The starting design was an 82-residue helical minibinder, modelled with its fourth helix lying across the strands of a cold-shock DNA-binding domain protein from Marinomonas.

The target sequence was: MQRLTGNVKWFNDAKGIGFIKREADTDVFVHYKSISCTGHKTLKKGQSVSFVLTKTDFGLQAMDVQVENSVTQPAHKDINEQAVGH

The binder began as: MSERDKKKLKKFKQYVDEVLAAEGDPEELLIESAEEIAKVLKKNPSLAREFFKYLAYIYKKNGYNEKLSALYFIVYAFAYLQ

In silico complex, binder last:
């Protein structure tokens, strides 16, 4: 079982679906039920993730998706952010 | 397939065309189209078979398309992976 890495292209938290992008390779679909974490199963655009790739007739799907530590400098500390503006 | 089902299938084929023609990254269009399609397909297995056959036909005719793949996965998730 081979684990791959990628970055979250987009993820819609309300609908529980999104895509993981990979450098010079096909995007990979992710459903929230395949996210391996405790609590609320969600992803954010730009997060580094690892996953198990599954090929289907209609494209690629990620299983066992895990968030990796991806940033050395969290953006929220450097930006004055309004609670409503996201 | 009933005339009502044929009309719905024609409408959903049009949604597929709109998604494939959209510029950029059409996340919101994908989700909205998939929701409308999935609500109907969830209740109508024979229409679901015809819709997925149509998607398979497009894949066979045109090859892999990222938007088509997205539409398939999202429709399936909304209809069957609650």
């Amino acid at each position: 079982m081979q684990r791959l890495t990628g970055n979250v292209k987009w993820f819609n938290d309300a609908k529980g679906i999104g895509f993981i992008k990979r450098e010079a390779d096909t995007d990979v679909f992710v459903h929230y039920k395949s996210i391996s974490c405790t609590g609320h199963k969600t992803l954010k655009k730009g997060q580094s993730v690892s996953f198990v790739l599954t090929k289907t007739d209609f494209g690629l799907q990620a299983m066992d998706v895990q968030v990796e530590n991806s940033v050395t400098q969290p953006a929220h500390k450097d930006i004055n952010e309004q609670a409503v503006g996201h | 397939m009933s005339e009502r089902d044929k009309k719905k299938l024609k409408k959903f084929k049009q949604y597929v065309d709109e998604v494939l023609a959209a510029e950029g990254d059409p996340e919101e269009l994908l989700i909205e189209s998939a929701e409308e399609i999935a609500k109907v397909l969830k209740k109508n297995p024979s229409l679901a078979r015809e819709f997925f056959k149509y998607l398979a036909y497009i894949y066979k005719k045109n090859g892999y398309n990222e938007k088509l793949s997205a539409l398939y996965f999202i429709v399936y998730a909304f209809a069957y992976l609650q």

On helix 4, the binder's Phe73 nestled among the target's Phe29, Thr56, Phe58, Gly59, Leu60 and Gln61, while Ala70, Ile74, Phe78 and Leu81 covered the target's Phe19, Ile17, Lys15 and His31. Helix 2 reached the target's Trp10 and Lys15, and helix 3 leaned against its Phe58. Every structure here, like every gain, loss or tie, was computed rather than measured.

The first design, with E66R and Y72P in the binder's helix 4, was predicted to bind far less avidly than the start. Glu66 had formed a salt bridge with the target's Lys9, and Tyr72 had rested against its Phe58. Afterwards the binder could not be placed reliably. Arginine may have repelled the lysine, and proline may have disrupted the helix.

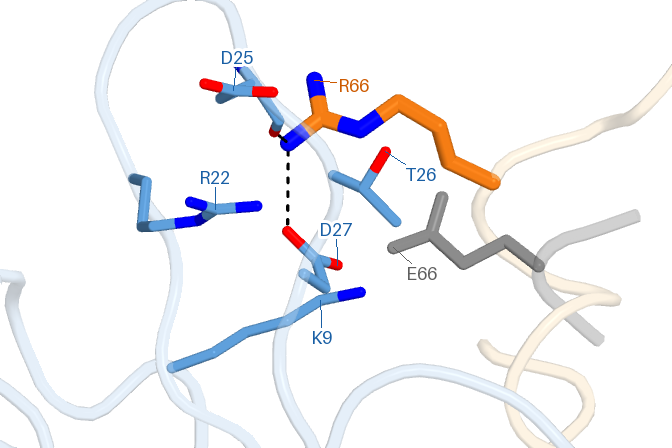
E66R, with the old side chain in gray, the new in orange, and target residues including Lys9 and Asp27 in blue. In every panel, a dashed line is a polar contact in that particular model; the text counts only contacts that most of the models share.

E27M in helix 2, with A70V in helix 4, was expected to impair binding. Met27 still met the target's Trp10 and Val70 its Phe19, but the binder's Phe73 lost touch with target Phe58. The branched valine might have nudged the helix, although its effect was not separated from the methionine's.

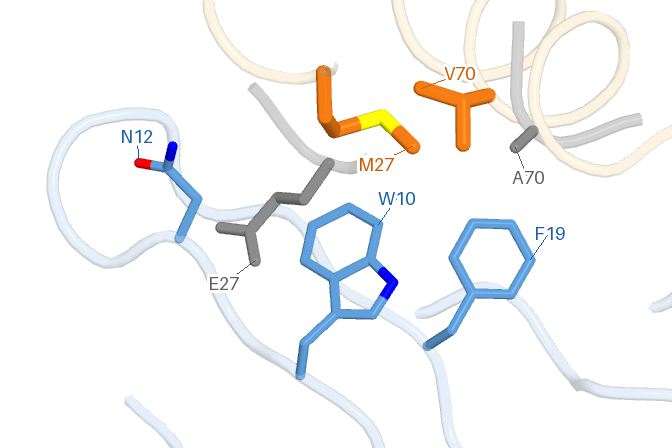
E27M and A70V beside the target's Trp10, Asn12 and Phe19.

With E35P in helix 2 and L55A in helix 3, the binder was predicted to hold the target far more loosely. Glu35's salt bridge to target Lys15 disappeared, as did Leu55's contact with target Phe58 and the hydrogen bond from the binder's Tyr59 to that residue's backbone. Proline offers neither a charge nor a backbone hydrogen bond donor, so it could have cost both the pairing and helix stability.

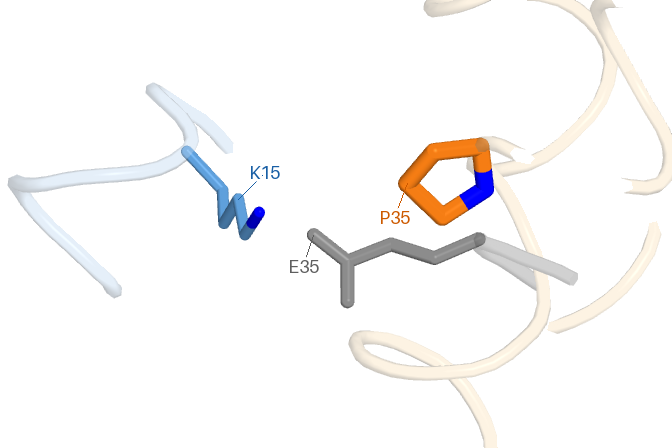
E35P beside the target's Lys15.

The design with F78W and L81F, both in helix 4, was expected to bind far less avidly than the running best. Phe78 had lain against the target's Lys15 and Ile17, and Leu81 against its His31. No dependable arrangement emerged with the larger side chains, which suggested limited room at one or both sites.

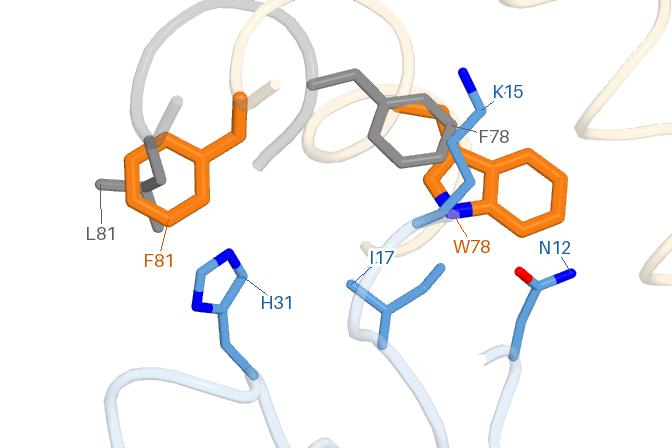
F78W and L81F with the target's Asn12, Lys15, Ile17 and His31.

E35Q with F73N weakened the predicted binding. Gln35 traded the salt bridge to target Lys15 for a hydrogen bond. Asn73 kept the target's Phe29 and hydrogen-bonded to its Gln61, but gave up the rest of the ring's broad footprint. Apparently the new polar bonds did not repay the lost charge and surface.

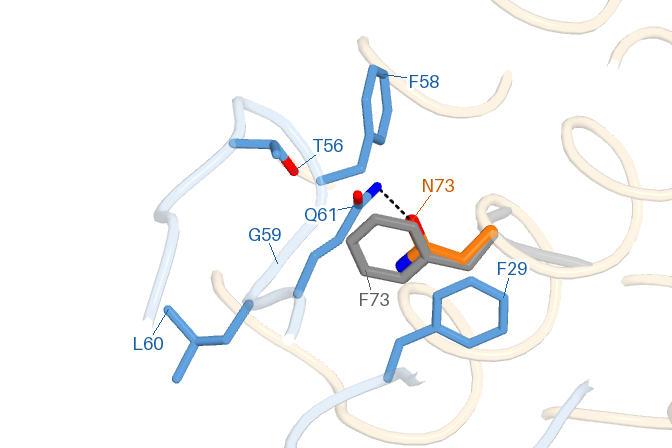
F73N among target residues including Phe29, Phe58 and Gln61.

As for I31T in helix 2 with I74R in helix 4, the prediction was much looser binding. Both isoleucines had touched the target's Ile17, and Ile31 had also reached its Asn12 and Lys15. The altered binder found no convincing placement. Putting polar and charged groups into a shared nonpolar patch was a plausible cause, since such groups are costly to take out of water.

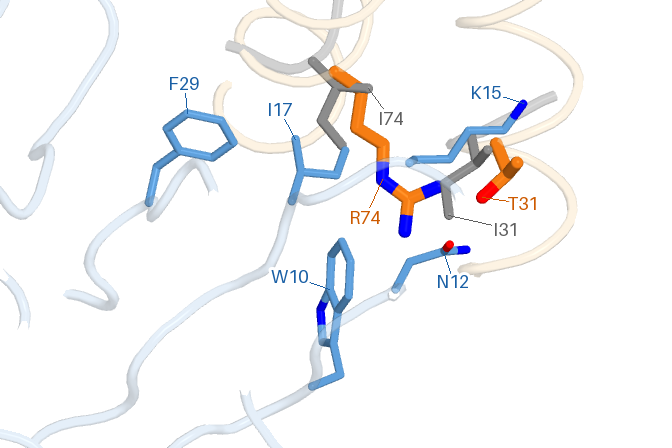
I74R and I31T with target residues including Asn12, Lys15 and Ile17.

The E27N and A70R design was predicted to bind less avidly than the running best. Asn27 stayed against the target's Trp10. Arg70 still touched its Phe19, but brought a positive charge close to its Lys9. Both larger replacements for Ala70 had now appeared in poorer designs, consistent with a site that suited a small residue.

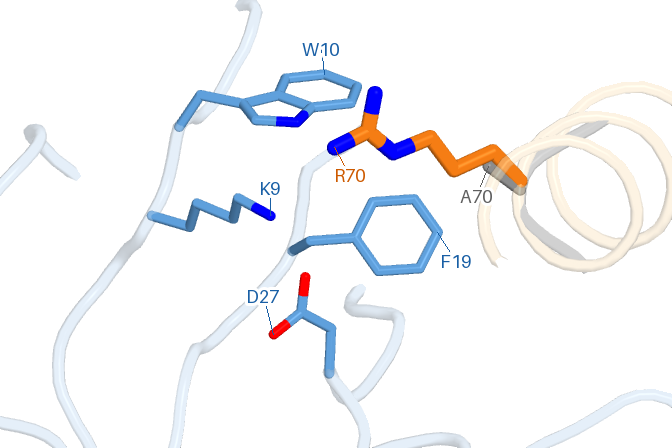
A70R near the target's Lys9, Trp10, Phe19 and Asp27.

F52H in helix 3, with A77L in helix 4, was computed to impair binding. His52 lost the phenylalanine's faint contact with target Phe58. Leu77 pressed against target His31, which alanine had only grazed, but the binder's Phe73 drew away from the target's Thr56 and Gly59. Extra bulk in one turn of the helix may have unseated the neighbouring turn.

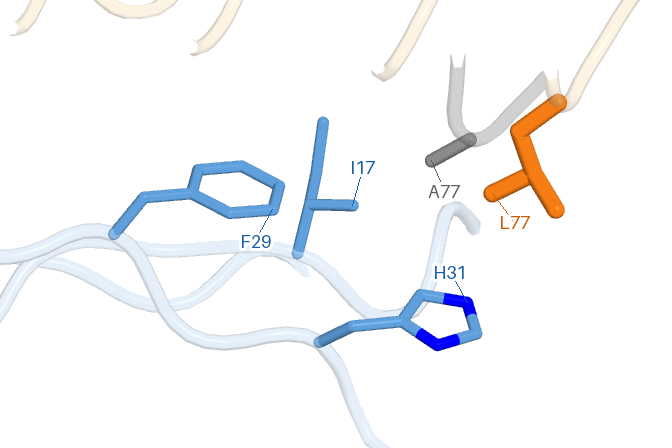
A77L beside the target's Ile17, Phe29 and His31.

With F52D and L55R, both in helix 3, the binder was expected to attach more loosely. Asp52 made no lasting contact, and Arg55 only brushed the target's Asp57 and Phe58, where leucine had sat against the ring. The binder's Tyr59 also let go of target Phe58. Charged side chains seemed poor company for that aromatic residue.

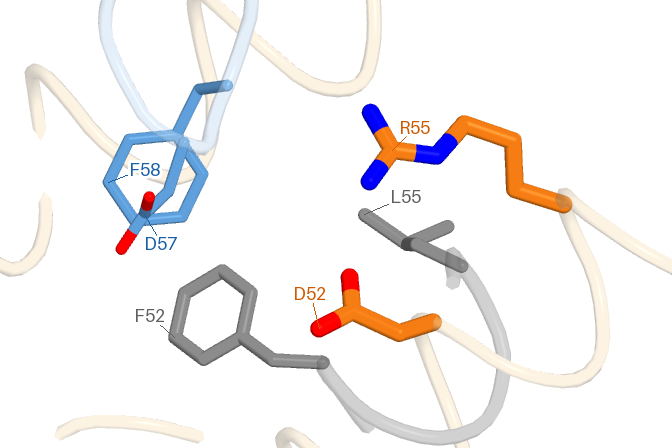
L55R and F52D near the target's Asp57 and Phe58.

The E66N and F73I design was predicted to bind less avidly than the running best, which was still the start. Asn66 removed a like-charge encounter with the target's Asp27, but also the salt bridge to its Lys9. Ile73 retained the target's Phe29 and Phe58 while losing the rest of the site, including Gln61. Being nonpolar was perhaps insufficient without the reach.

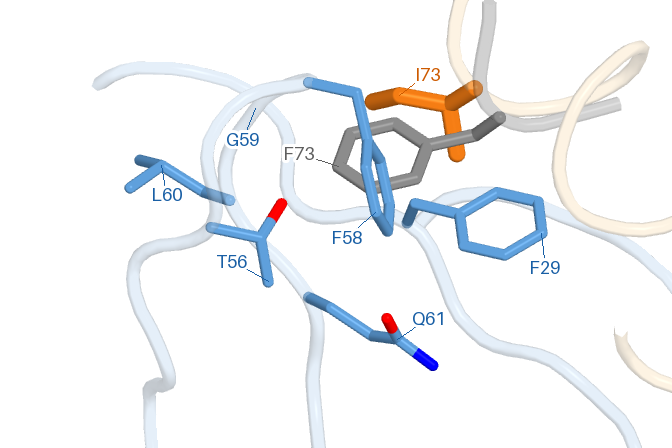
F73I among target residues including Phe29, Phe58 and Gln61.

F78Y, with Q82H at the binder's C-terminus, was expected to impair binding severely. Tyr78 kept the target's Lys15 but lost its Ile17. His82 preserved a backbone hydrogen bond to the target's Lys33 and added another to its Tyr32. The tyrosine hydroxyl may have been unwelcome near a nonpolar patch, though these modest shifts hardly explained so large a drop.

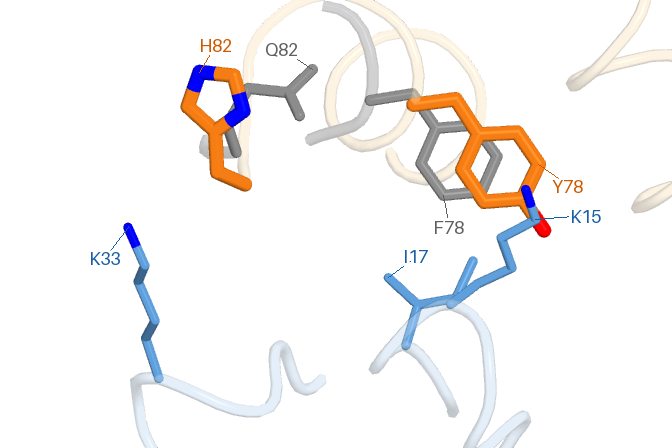
Q82H and F78Y with the target's Lys15, Ile17 and Lys33.

With E27R and F73Q, the binder was predicted to hold the target more tightly, and both substitutions were carried into a new running best. Arg27 lay against target Trp10, as glutamate had, and a positive charge can interact favorably with an aromatic face. Gln73 hydrogen-bonded to the target's Gln61 while touching its Phe29 and Gly59, the latter a contact the shorter asparagine had missed. Elsewhere, the binder's Ile31 exchanged target Lys15 for Trp10, and its Ala77 settled against target Phe29. Neither substitution could be credited alone.

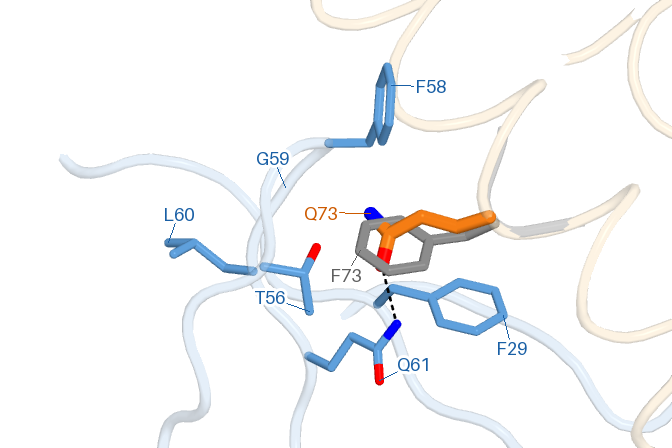
F73Q among target residues including Phe29, Gly59 and Gln61.

On that background, the E35W and F78Y design was expected to bind far less avidly. Trp35 touched target Lys15 but could not form the salt bridge, and the binder's Leu81 slipped off target His31. Tyr78 kept the target's Lys15 and Ile17 this time, so losing Ile17 could not explain both tyrosine results. The missing charge, the added bulk or the hydroxyl might have been responsible.

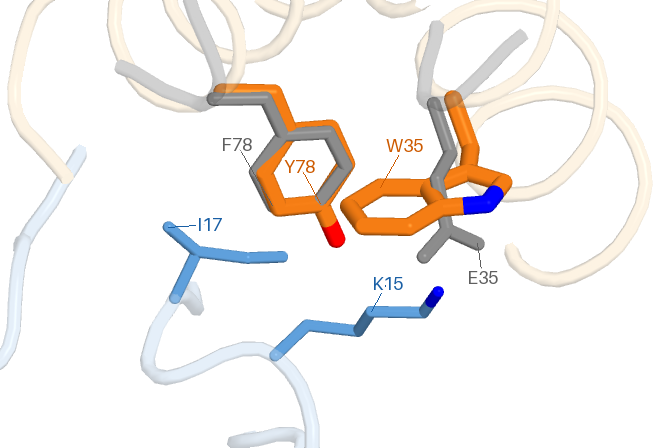
F78Y and E35W beside the target's Lys15 and Ile17.

Q73F with L81F weakened the modelled binding. The restored Phe73 regained the target's Thr56 and Leu60 but lost the hydrogen bond to its Gln61. Phe81 stayed against target His31, without the backbone hydrogen bond that Leu81 made to target Lys33 in the running best. This fitted a preference for Gln73, but L81F had also appeared in an earlier, much poorer design.

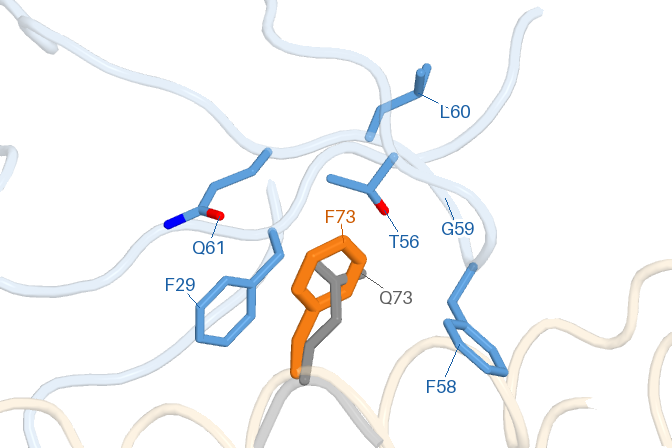
Q73F among target residues including Phe29, Thr56, Leu60 and Gln61.

For Y72A with Q82N, the prediction was tighter binding, and this design became the running best. Ala72 still touched target Phe58, while Asn82, like the glutamine in the preceding best, only skimmed the area around the target's His31 and Lys33. The gains lay elsewhere: the binder's Phe52 closed onto target Phe58, and its Ile31 and Glu35 onto target Lys15. Removing the bulky tyrosine may have let the helices seat more closely, though Asn82 could have contributed.

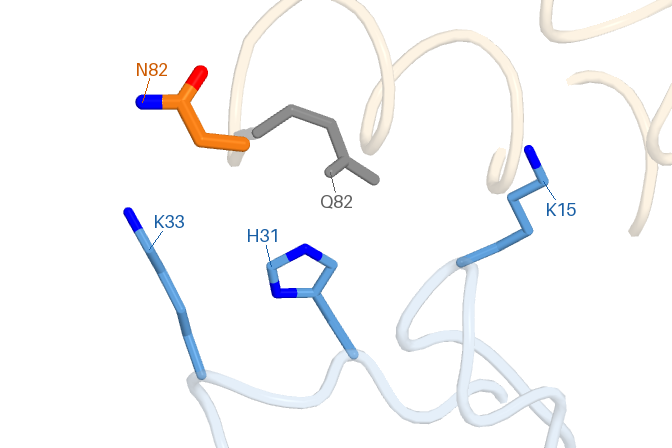
Q82N near the target's Lys15, His31 and Lys33.

The design with K10E in helix 1 and D25E in a loop was expected to bind about as well as the running best, and was not kept. The binder's position 10 stayed clear of the target with either charge. Glu25 formed a salt bridge to target Lys9, where aspartate had made no stable contact. Competition from water may have left that bridge worth little.

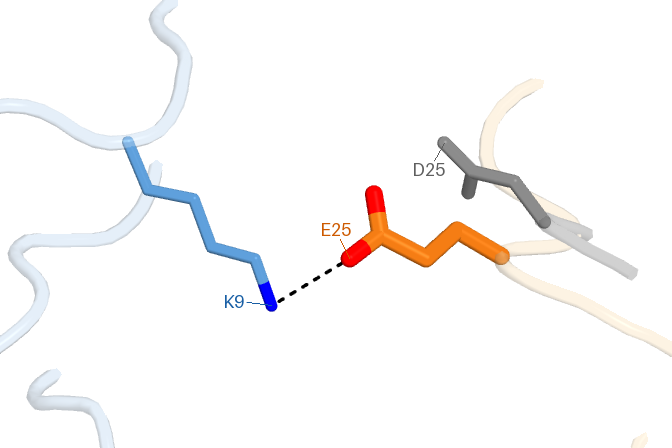
D25E beside the target's Lys9.

K10E with L81M made no real difference to predicted binding, and the running best stood. Glu10 again lay outside the interface. Met81 covered target His31 as leucine had, with its backbone hydrogen bond moving from the target's Lys33 to His31, while the binder's Tyr64 left target Thr26. A flexible nonpolar chain seemed an adequate substitute for leucine.

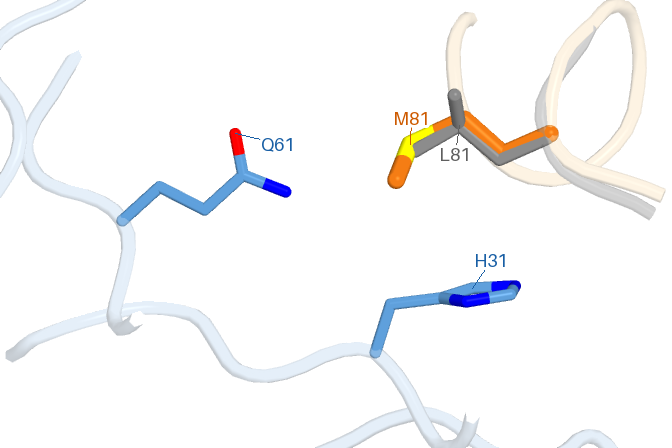
L81M with the target's His31 and Gln61.

With E35D and L81M, the binder was expected to hold the target much as the running best did, and neither substitution was adopted. Asp35 lost glutamate's snug fit against target Lys15 but kept the salt bridge, and Met81 reproduced leucine's contacts with the target's His31 and Lys33. Charge appeared to matter more than length at position 35.

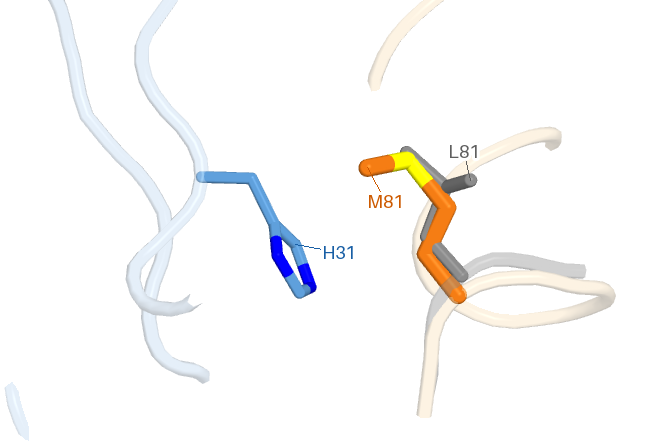
L81M beside the target's His31.

The best design overall therefore carried E27R, Y72A, F73Q and Q82N. It was predicted to bind far better than the start, with a confidently modelled interface.

Its sequence was: MSERDKKKLKKFKQYVDEVLAAEGDPRELLIESAEEIAKVLKKNPSLAREFFKYLAYIYKKNGYNEKLSALAQIVYAFAYLN

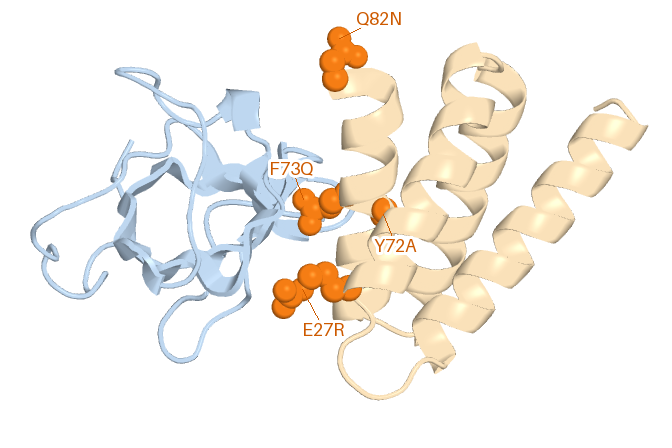
The final complex, with the target in pale blue, the binder in pale orange, and the side chains changed from the start as orange spheres.

What did this target want from a binder? Because substitutions came in pairs, the lessons for single positions remained inferences. The predictions favored a closely seated helix 4, with small residues at 70, 72 and 77 facing the target's Phe19, Phe58 and Phe29. They favored glutamine at 73, long enough to lie against target Phe29 and Gly59 while hydrogen-bonding to Gln61. Around the target's Ile17 they favored the binder's nonpolar Ile31, Ile74 and Phe78, and against target His31, leucine or methionine at 81. On the flanks, the preferred design placed Arg27 against target Trp10, an acid at 35 opposite target Lys15, and Phe52 against target Phe58, whose backbone hydrogen-bonded to the binder's Ser69.

The predictions disfavored designs with proline in the contacting helices, charges at 52, 55 or 74, more bulk at 70, 77 or 78, phenylalanine at 81, or no negative charge at 35. An added contact was no guarantee of a predicted gain, and the designs that advanced were those that kept the nonpolar patches covered while neighbouring side chains settled onto the target.